Side-chain changes in a nanobody against a Burkholderia histidine kinase

Target (Burkholderia histidine kinase, possibly a single domain): MRTTKVIEETTVGSRSHVTEAPCDDTAQVIAAVERLNGIDRSTLVFDASDATVMTIGGGNDGRYVVFIASEIDAVLLNLATPEAPADETIELVTGGQRGGYPAQQCVDRATATRAAVYFVSTGGADPRLCWQTG

Starting nanobody: QVQLQESGGGLVQAGGSLRLSCAASGRIPSNWFMGWFRQAPGKEREFVAAVIWIGGIPYNADSVKGRFTISRDNAKNTVSLQMNSLKPEDTAVYYCAARRYAIFRDSAFDYWGQGTQVTVSS

Predicted structure:
């Protein structure tokens, strides 16, 4: 039986609070992505039971980075927007830290949410979306 | 169990450089993050830098961005921190740490080293 858990961080000043809960429905996933704001909530994690973890960072101005790190497959997959300008960098906050991300590795909320919903139900990368090895 | 051991600390003049290294004894799962925290006397321990083992973009605290570079060598099971343009305010005990998730504030990494002292003199 697959059991995915959702891990969320909320920060106040220099302190953070982490919550962990089982994650088993679409409404829960949607709400978690919507809570990301790149300010006091800048990391959302879905941890599948087979050592595969999806991380969603950002939320600044409706932009997100999404990656899947699989221990078993020894791979990092980054969700991509291939049509974005190849030389553009977008500043997002992940884990409370500002970082520059290629625009081609940043997605909108609808795309991030779709990837998360698929991951929670299957443990894998949505094959209808574009993924690039990191 | 993973054990972490830092090396490379010492005394350096302001503007100088130092390279810290952290050796891990045991396998670090490829989907984990390793990184560095530091603690100055009388201050809370603060995040410095982290990187995911399997690759990806490194993470740096604003106070060290552009000056410190984290790197990893999976074959040697080490993570390193190149510290350039050092300032007296960088004086602290530096701790290597490892954690499963990309949560880099205030934290409770699952494994910690013993720390290595870095002292930057004016």
């Amino acid at each position: 039986m697959r059991t995915t858990k959702v891990i969320e961080e909320t920060t106040v000043g220099s302190r953070s609070h982490v919550t962990e809960a089982p994650c088993d429905d679409t409404a829960q996933v949607i709400a978690a992505v919507e809570r990301l704001n790149g300010i006091d909530r800048s990391t959302l994690v879905f941890d599948a039971s087979d050592a595969t973890v999806m991380t969603i960072g950002g939320g600044n101005d409706g932009r997100y980075v999404v990656f899947i790190a699989s221990e078993i497959d020894a791979v990092l997959l980054n969700l991509a927007t291939p049509e974005a300008p190849a030389d553009e960098t977008i500043e997002l906050v992940t884990g409370g830290q500002r970082g520059g991300y290629p625009a081609q590795q940043c997605v909108d909320r609808a795309t991030a949410t779709r990837a998360a919903v698929y991951f929670v139900s299957t443990g894998g990368a949505d094959p209808r979306l574009c993924w690039q090895t990191g | 169990q993973v054990q972490l051991q830092e090396s490379g600390g010492g005394l350096v003049q302001a503007g100088g450089s130092l390279r810290l290294s952290c050796a891990a004894s045991g396998r670090i799962p490829s989907n984990w993050f390793m990184g560095w925290f530091r603690q100055a006397p009388g201050k809370e321990r603060e995040f410095v830098a982290a990187v995911i083992w399997i690759g990806g973009i490194p993470y740096n605290a604003d106070s060290v961005k552009g000056r410190f570079t984290i790197s990893r060598d999976n074959a040697k099971n080490t993570v390193s921190l190149q510290m350039n343009s050092l300032k007296p305010e960088d004086t602290a005990v530096y701790y290597c740490a490892a954690r499963r998730y990309a949560i880099f504030r205030d934290s409770a990494f699952d494994y910690w080293g013993q720390g290595t002292q870095v002292t930057v003199s004016s």

The site lay mostly on the target's β-strands, where a largely nonpolar surface including Phe67, Ala69, Val75 and Leu76 was bordered by the acidic Glu9, Asp47 and Glu71. In the starting design, the nanobody's CDR1 reached Glu71 and Phe67, CDR2 covered Ala74 to Leu76, and CDR3 lay across the strands bearing Glu9, Thr43 and Asp47. Numbering is sequential along each chain, with no antibody scheme applied.

All structures and binding effects were computed, and none was measured. Each mutant was built on, and compared with, the best design up to that point, called the reference.

The first mutant, I54V with D106Y, was predicted to weaken binding greatly. Ile54 in CDR2 had rested on the target's Ala74, Val75 and Leu76, while Asp106 in CDR3 had no stable partner. Valine may have been too short to cover that patch, but no reliable complex emerged and the changes could not be separated. The starting design remained the reference.

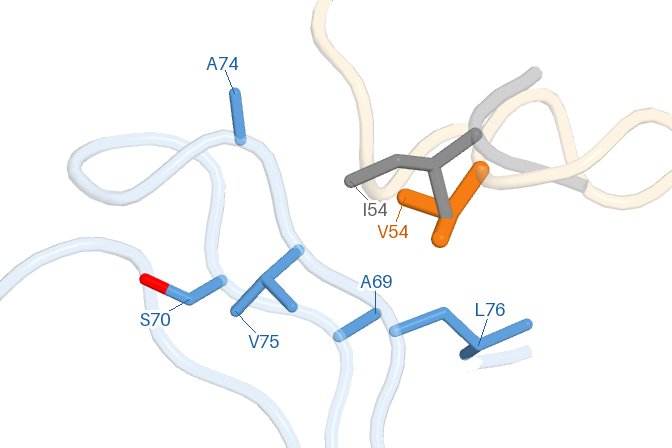
I54V, overlaid on the earlier pose, near target Ala74, Val75 and Leu76, with the old side chain gray, the new one orange and target residues blue. Only one of the repeated predictions is pictured each time, with dashes for its possible hydrogen bonds; the text follows the consensus of the predictions, so the two can differ.

P29H and N31L, both in CDR1, together had a strongly negative predicted effect and were dropped. Pro29 had only grazed the target's Glu71, whereas Asn31 had hydrogen-bonded to the backbone of Ala51 and lain against Ala69. Leucine cannot form that side-chain bond, and removing proline may loosen the loop. Neither explanation could be checked, as the mutant's placement was uncertain.

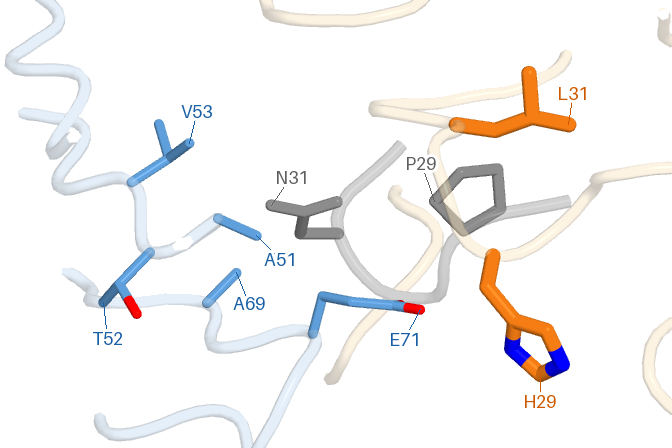
N31L and P29H, overlaid on the earlier pose, near target Ala51, Ala69 and Glu71.

A102M in CDR3 outperformed the reference in silico. Alanine had offered just a backbone hydrogen bond to the target's Thr43. Methionine kept it and also packed against Thr43, Thr55, Phe67, Thr94 and Gly95, although the binder's Tyr59 lost its packing on Thr94. The long, flexible, nonpolar chain probably filled space that alanine left empty. This mutant became the reference.

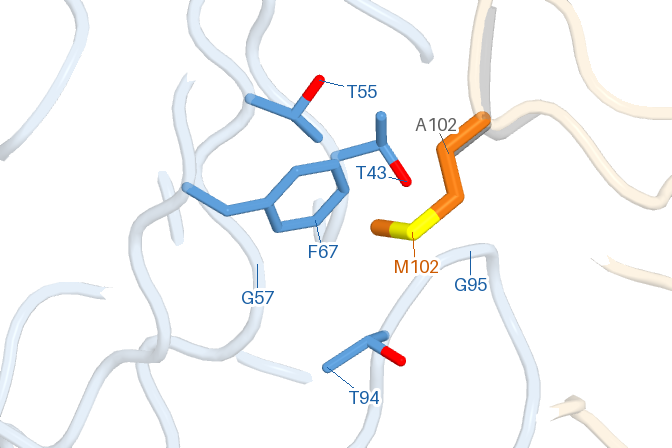
A102M among target Thr43, Thr55, Phe67, Thr94 and Gly95.

The CDR2 pair I52L and I54M was predicted to strengthen binding. Leu52 kept isoleucine's contact with the target's Leu76 and also reached Phe67. Met54 spread over Ala69, Ala74, Val75 and Leu76, where Ile54 in the reference had packed only on Val75. The binder's Asn31 also gained a hydrogen bond to the Ala69 backbone. Fuller coverage of the nonpolar surface was a plausible cause, and both changes were carried forward.

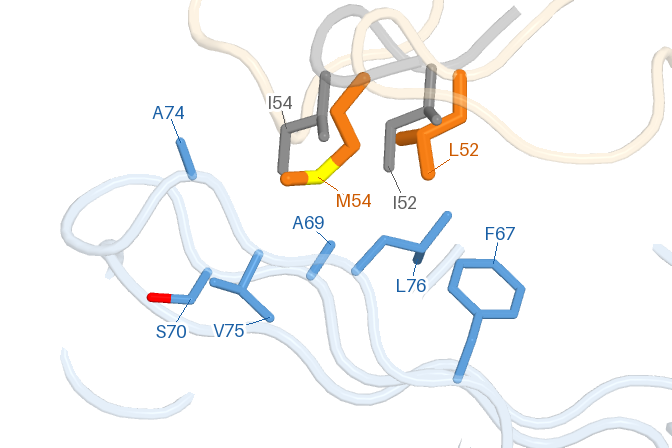
I54M and I52L beside target Phe67, Ala69, Ala74, Val75 and Leu76.

For L52Y, the predicted effect was strongly negative. Tyrosine still touched the target's Leu76 but traded Phe67 for Ala69. Neighboring binder residues were disturbed too: Phe33 lost Phe67, Met54 lost Ala74, and Asn31 lost its bond to Ala69. The ring appeared too bulky for a space that accepted leucine or isoleucine, and Leu52 stayed.

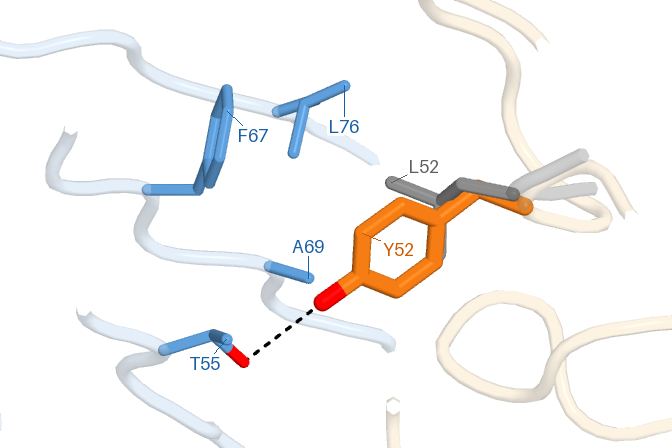
L52Y with target Thr55, Phe67, Ala69 and Leu76.

A mutant combining Y59F in CDR2 with F104L and R105H in CDR3 underperformed in silico and was set aside. Position 59 remained at the margin of the interface, and Leu104 sat on the target's Gly95 as phenylalanine had. His105 kept the packing on Ser16 but lost arginine's salt bridge to Glu9, a possible cause given that histidine is shorter and mostly uncharged. Elsewhere, the binder's Ser30 gained hydrogen bonds to Glu71, while Asn31 lost its bond to Ala69.

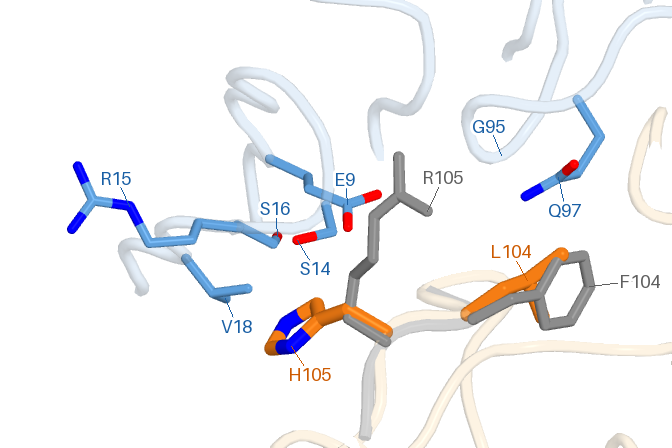
R105H and F104L near target Glu9, Ser16 and Gly95.

Reverting position 54 with M54I left predicted binding essentially unchanged. Isoleucine covered the target's Ala74, Val75 and Leu76, and losing both the Ala69 packing and the Asn31 bond to that residue carried no evident cost. This suggested that Leu52 had supplied most of the earlier CDR2 gain. The reference kept Met54.

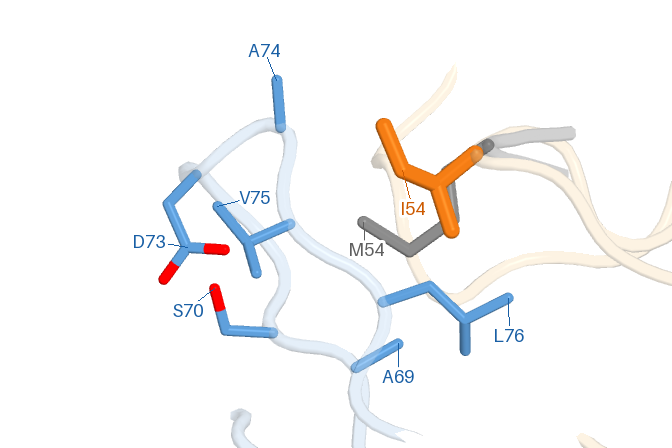
M54I against target Ala69, Ala74, Val75 and Leu76.

The predicted effect of R27Y in CDR1 was neutral. Arginine's salt bridge to the target's Glu71 gave way to a hydrogen bond and packing against the same residue. These apparently compensated, so a positive charge did not seem essential here. Arg27 was retained.

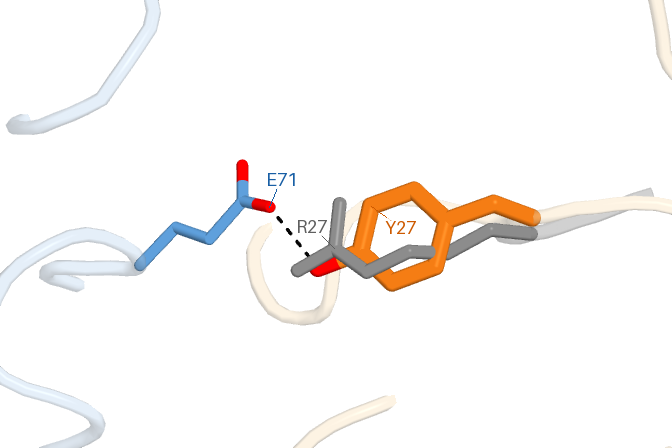
R27Y beside target Glu71.

F33R, also in CDR1, was predicted to weaken binding severely and was rejected. Phe33 had packed against the target's Phe67, and with arginine no dependable pose was found. The change probably both removed an aromatic pairing and brought a charge onto a nonpolar surface poorly able to accommodate it.

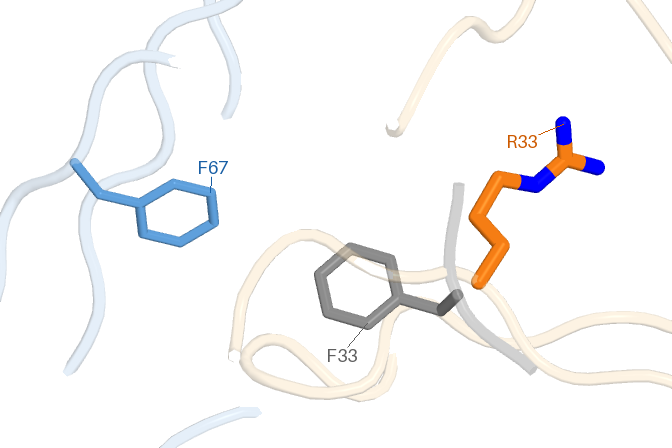
F33R near target Phe67.

S30T and F33I in CDR1, together with I103F in CDR3, underperformed by a wide margin in silico. Thr30 packed on the target's Glu71, and Phe103 added Ile7, Thr43 and Val45 to isoleucine's contacts with Glu9 and Val18. However, Ile33 lost Phe67, and the binder's Asn31 shifted onto Val53, giving up its bonds to Ala51 and Ala69. The binder's Tyr59 also engaged target Tyr101. The added contacts apparently failed to offset the disruption of CDR1, though no single change could be blamed. None was kept.

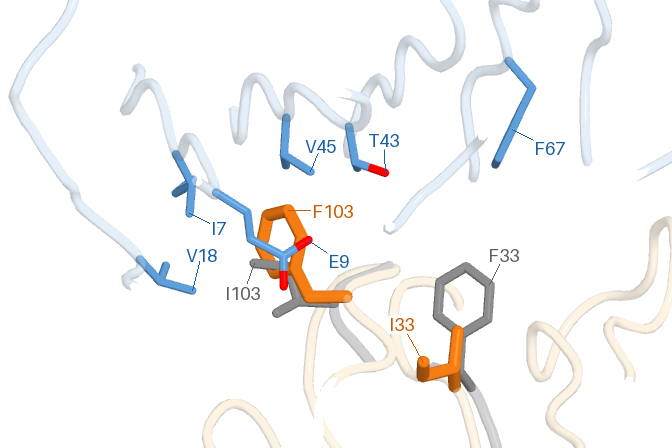
I103F and F33I with target Ile7, Glu9, Val18, Thr43, Val45 and Phe67.

With M102H, the predicted effect was negative. Histidine preserved the backbone bond to the target's Thr43 and the packing on Thr43, Thr55 and Thr94, and added a hydrogen bond to Thr94, but it missed Phe67 and Gly95. The binder's Leu52 also lost Phe67, and Arg100 lost its salt bridge to Asp47. A rigid, polar ring seemed to fit this recess less well than methionine, which stayed.

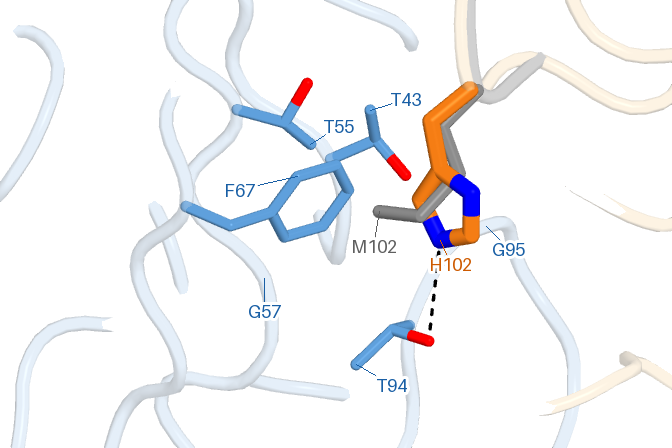
M102H among target Thr43, Thr55, Phe67, Thr94 and Gly95.

The mutant carrying M54I, M102A and A108S performed on a par with the reference in silico and did not replace it. Ile54 again lost the target's Ala69, Ala102 kept only its backbone bond to Thr43, and Ser108 in CDR3 found no stable partner. The binder's Tyr59 regained Thr94. Given methionine's earlier benefit at position 102, the contacts did not readily explain the tie; that benefit may depend on the surrounding residues.

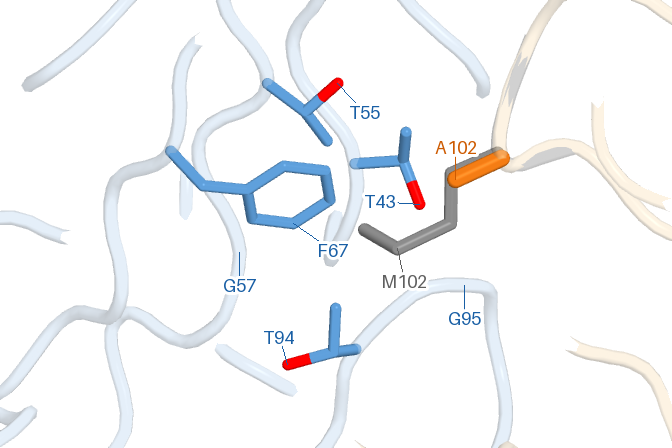
M102A with target Thr43, Thr55, Phe67, Thr94 and Gly95.

Combining L52I with the CDR3 changes R100T and R105P was predicted to weaken binding sharply, and the mutant was discarded without a credible pose. In the reference, Arg100 had formed salt bridges with the target's Asp47 and Asp50, Arg105 had paired with Glu9, and Leu52 had touched Phe67 and Leu76. Since earlier designs had tolerated Ile52, the lost charges or proline's constraint on the loop were the likelier causes.

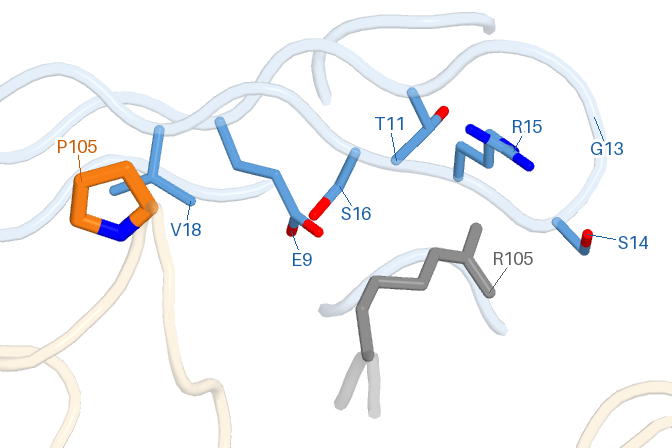
R105P, overlaid on the earlier pose, near target Glu9, Ser16 and Val18.

P29S, M54I and R105T had a negative predicted effect and were not adopted. Ser29 gained a hydrogen bond to the target's Glu71 and Thr105 one to Ser16, but the salt bridge to Glu9 disappeared. Ile54 gave up Ala69 as before, and the binder's Ile57 moved from target Tyr101 to Leu76. M54I alone had been neutral, which pointed to the loss of Pro29 or Arg105. Every replacement of Arg105 had occurred in a poorer mutant, although never alone.

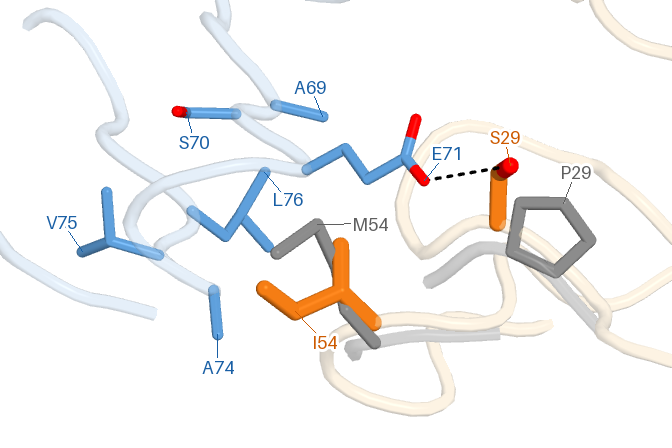
M54I and P29S near target Ala69, Glu71, Ala74, Val75 and Leu76.

The mutant with R27Y, L52Y and G56A heavily underperformed in silico, leaving the reference in place. Tyr27 engaged the target's Glu71 as before, and Ala56 in CDR2 lost glycine's faint contact with Leu76. Tyr52 again exchanged Phe67 for Ala69, and this time the binder's Phe33 and Met102 both lost Phe67. Because L52Y alone had been similarly damaging, it was probably sufficient to explain the result.

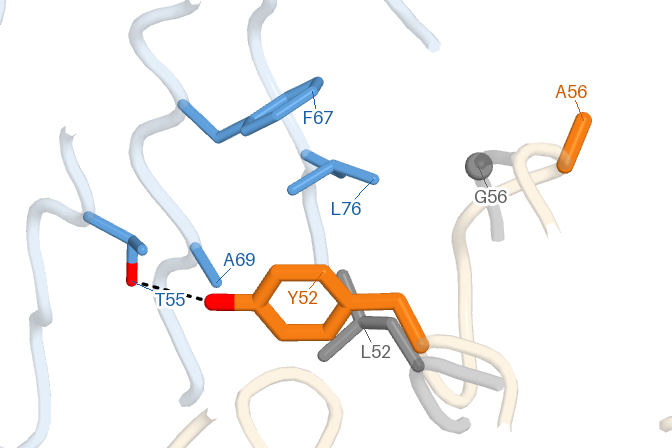
L52Y and G56A with target Thr55, Phe67, Ala69 and Leu76.

For S30D, G56P and I103P, the predicted effect was again strongly negative, and the mutant could not be placed with certainty. Ser30 had lain close to the target's Glu71, which could repel an aspartate. Gly56 had brushed Leu76 and Ile103 had packed on Glu9 and Val18, and prolines there could distort CDR2 and CDR3. Any of these might have contributed, and all were dropped.

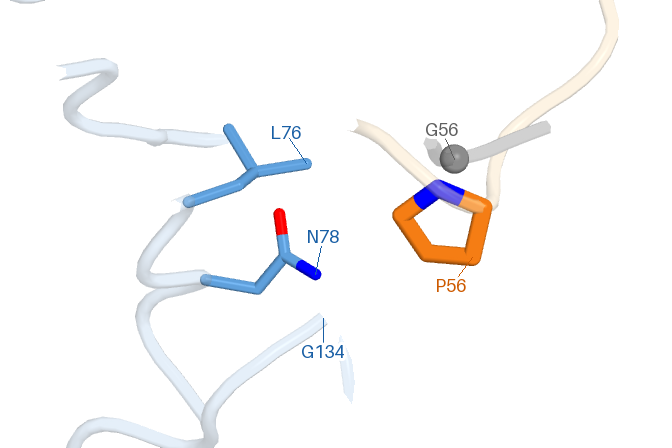
G56P near target Leu76, Asn78 and Gly134.

R99A, A108S and D110K, all in CDR3, were together predicted to strengthen binding. None of these positions had a stable target contact before the changes, and afterwards only Ser108 lightly touched the target's Val18. In CDR1, however, Ser30 gained backbone and side-chain hydrogen bonds to Glu71. Direct contacts at the changed sites did not explain the gain, which may have reflected an altered loop conformation. All three changes were kept.

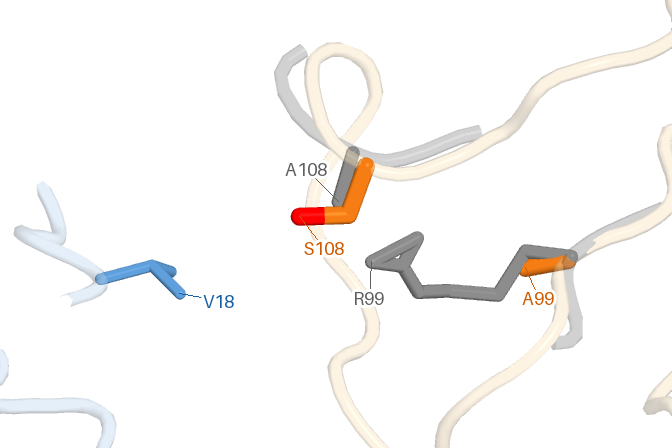
A108S and R99A, with target Val18.

This mutant was the best design overall and far outperformed the starting nanobody in silico, with a confidently predicted interface. It carried I52L, I54M, R99A, A102M, A108S and D110K.

Final nanobody: QVQLQESGGGLVQAGGSLRLSCAASGRIPSNWFMGWFRQAPGKEREFVAAVLWMGGIPYNADSVKGRFTISRDNAKNTVSLQMNSLKPEDTAVYYCAAARYMIFRDSSFKYWGQGTQVTVSS

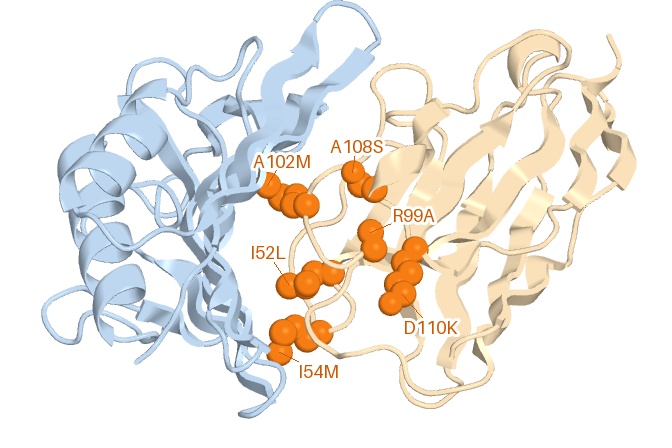
The final complex, with the target pale blue, the binder pale orange and side chains that differ from the start as orange spheres.

Overall, the predictions favored close nonpolar packing around the target's Phe67 and Leu76. On the binder, this meant phenylalanine at 33, leucine at 52, and methionine or isoleucine at 54. Methionine suited position 102, where the backbone bonded to Thr43, although alanine matched it in one combination.

Around that core, the favored designs kept Arg100 and Arg105 facing the target's Asp47 and Glu9, Asn31 bonded to the Ala51 backbone, Ile103 on Glu9 and Val18, and Ser30 near Glu71, though these positions were changed only in combinations. Position 27 accepted arginine or tyrosine as a partner for Glu71. The binder's Tyr101, on target Ile7, Val45, Asp47 and Val53, and framework Phe47 and Asp62, on Gln97 and Arg98, also contributed contacts but were never varied. Ala99, Ser108 and Lys110 were favored as a set despite scarcely touching the target.

The predictions most clearly disfavored arginine at 33, tyrosine at 52 and histidine at 102, all next to the target's Phe67. With less certainty, they also argued against removing the arginines that face its acidic residues or introducing prolines into the contacting loops.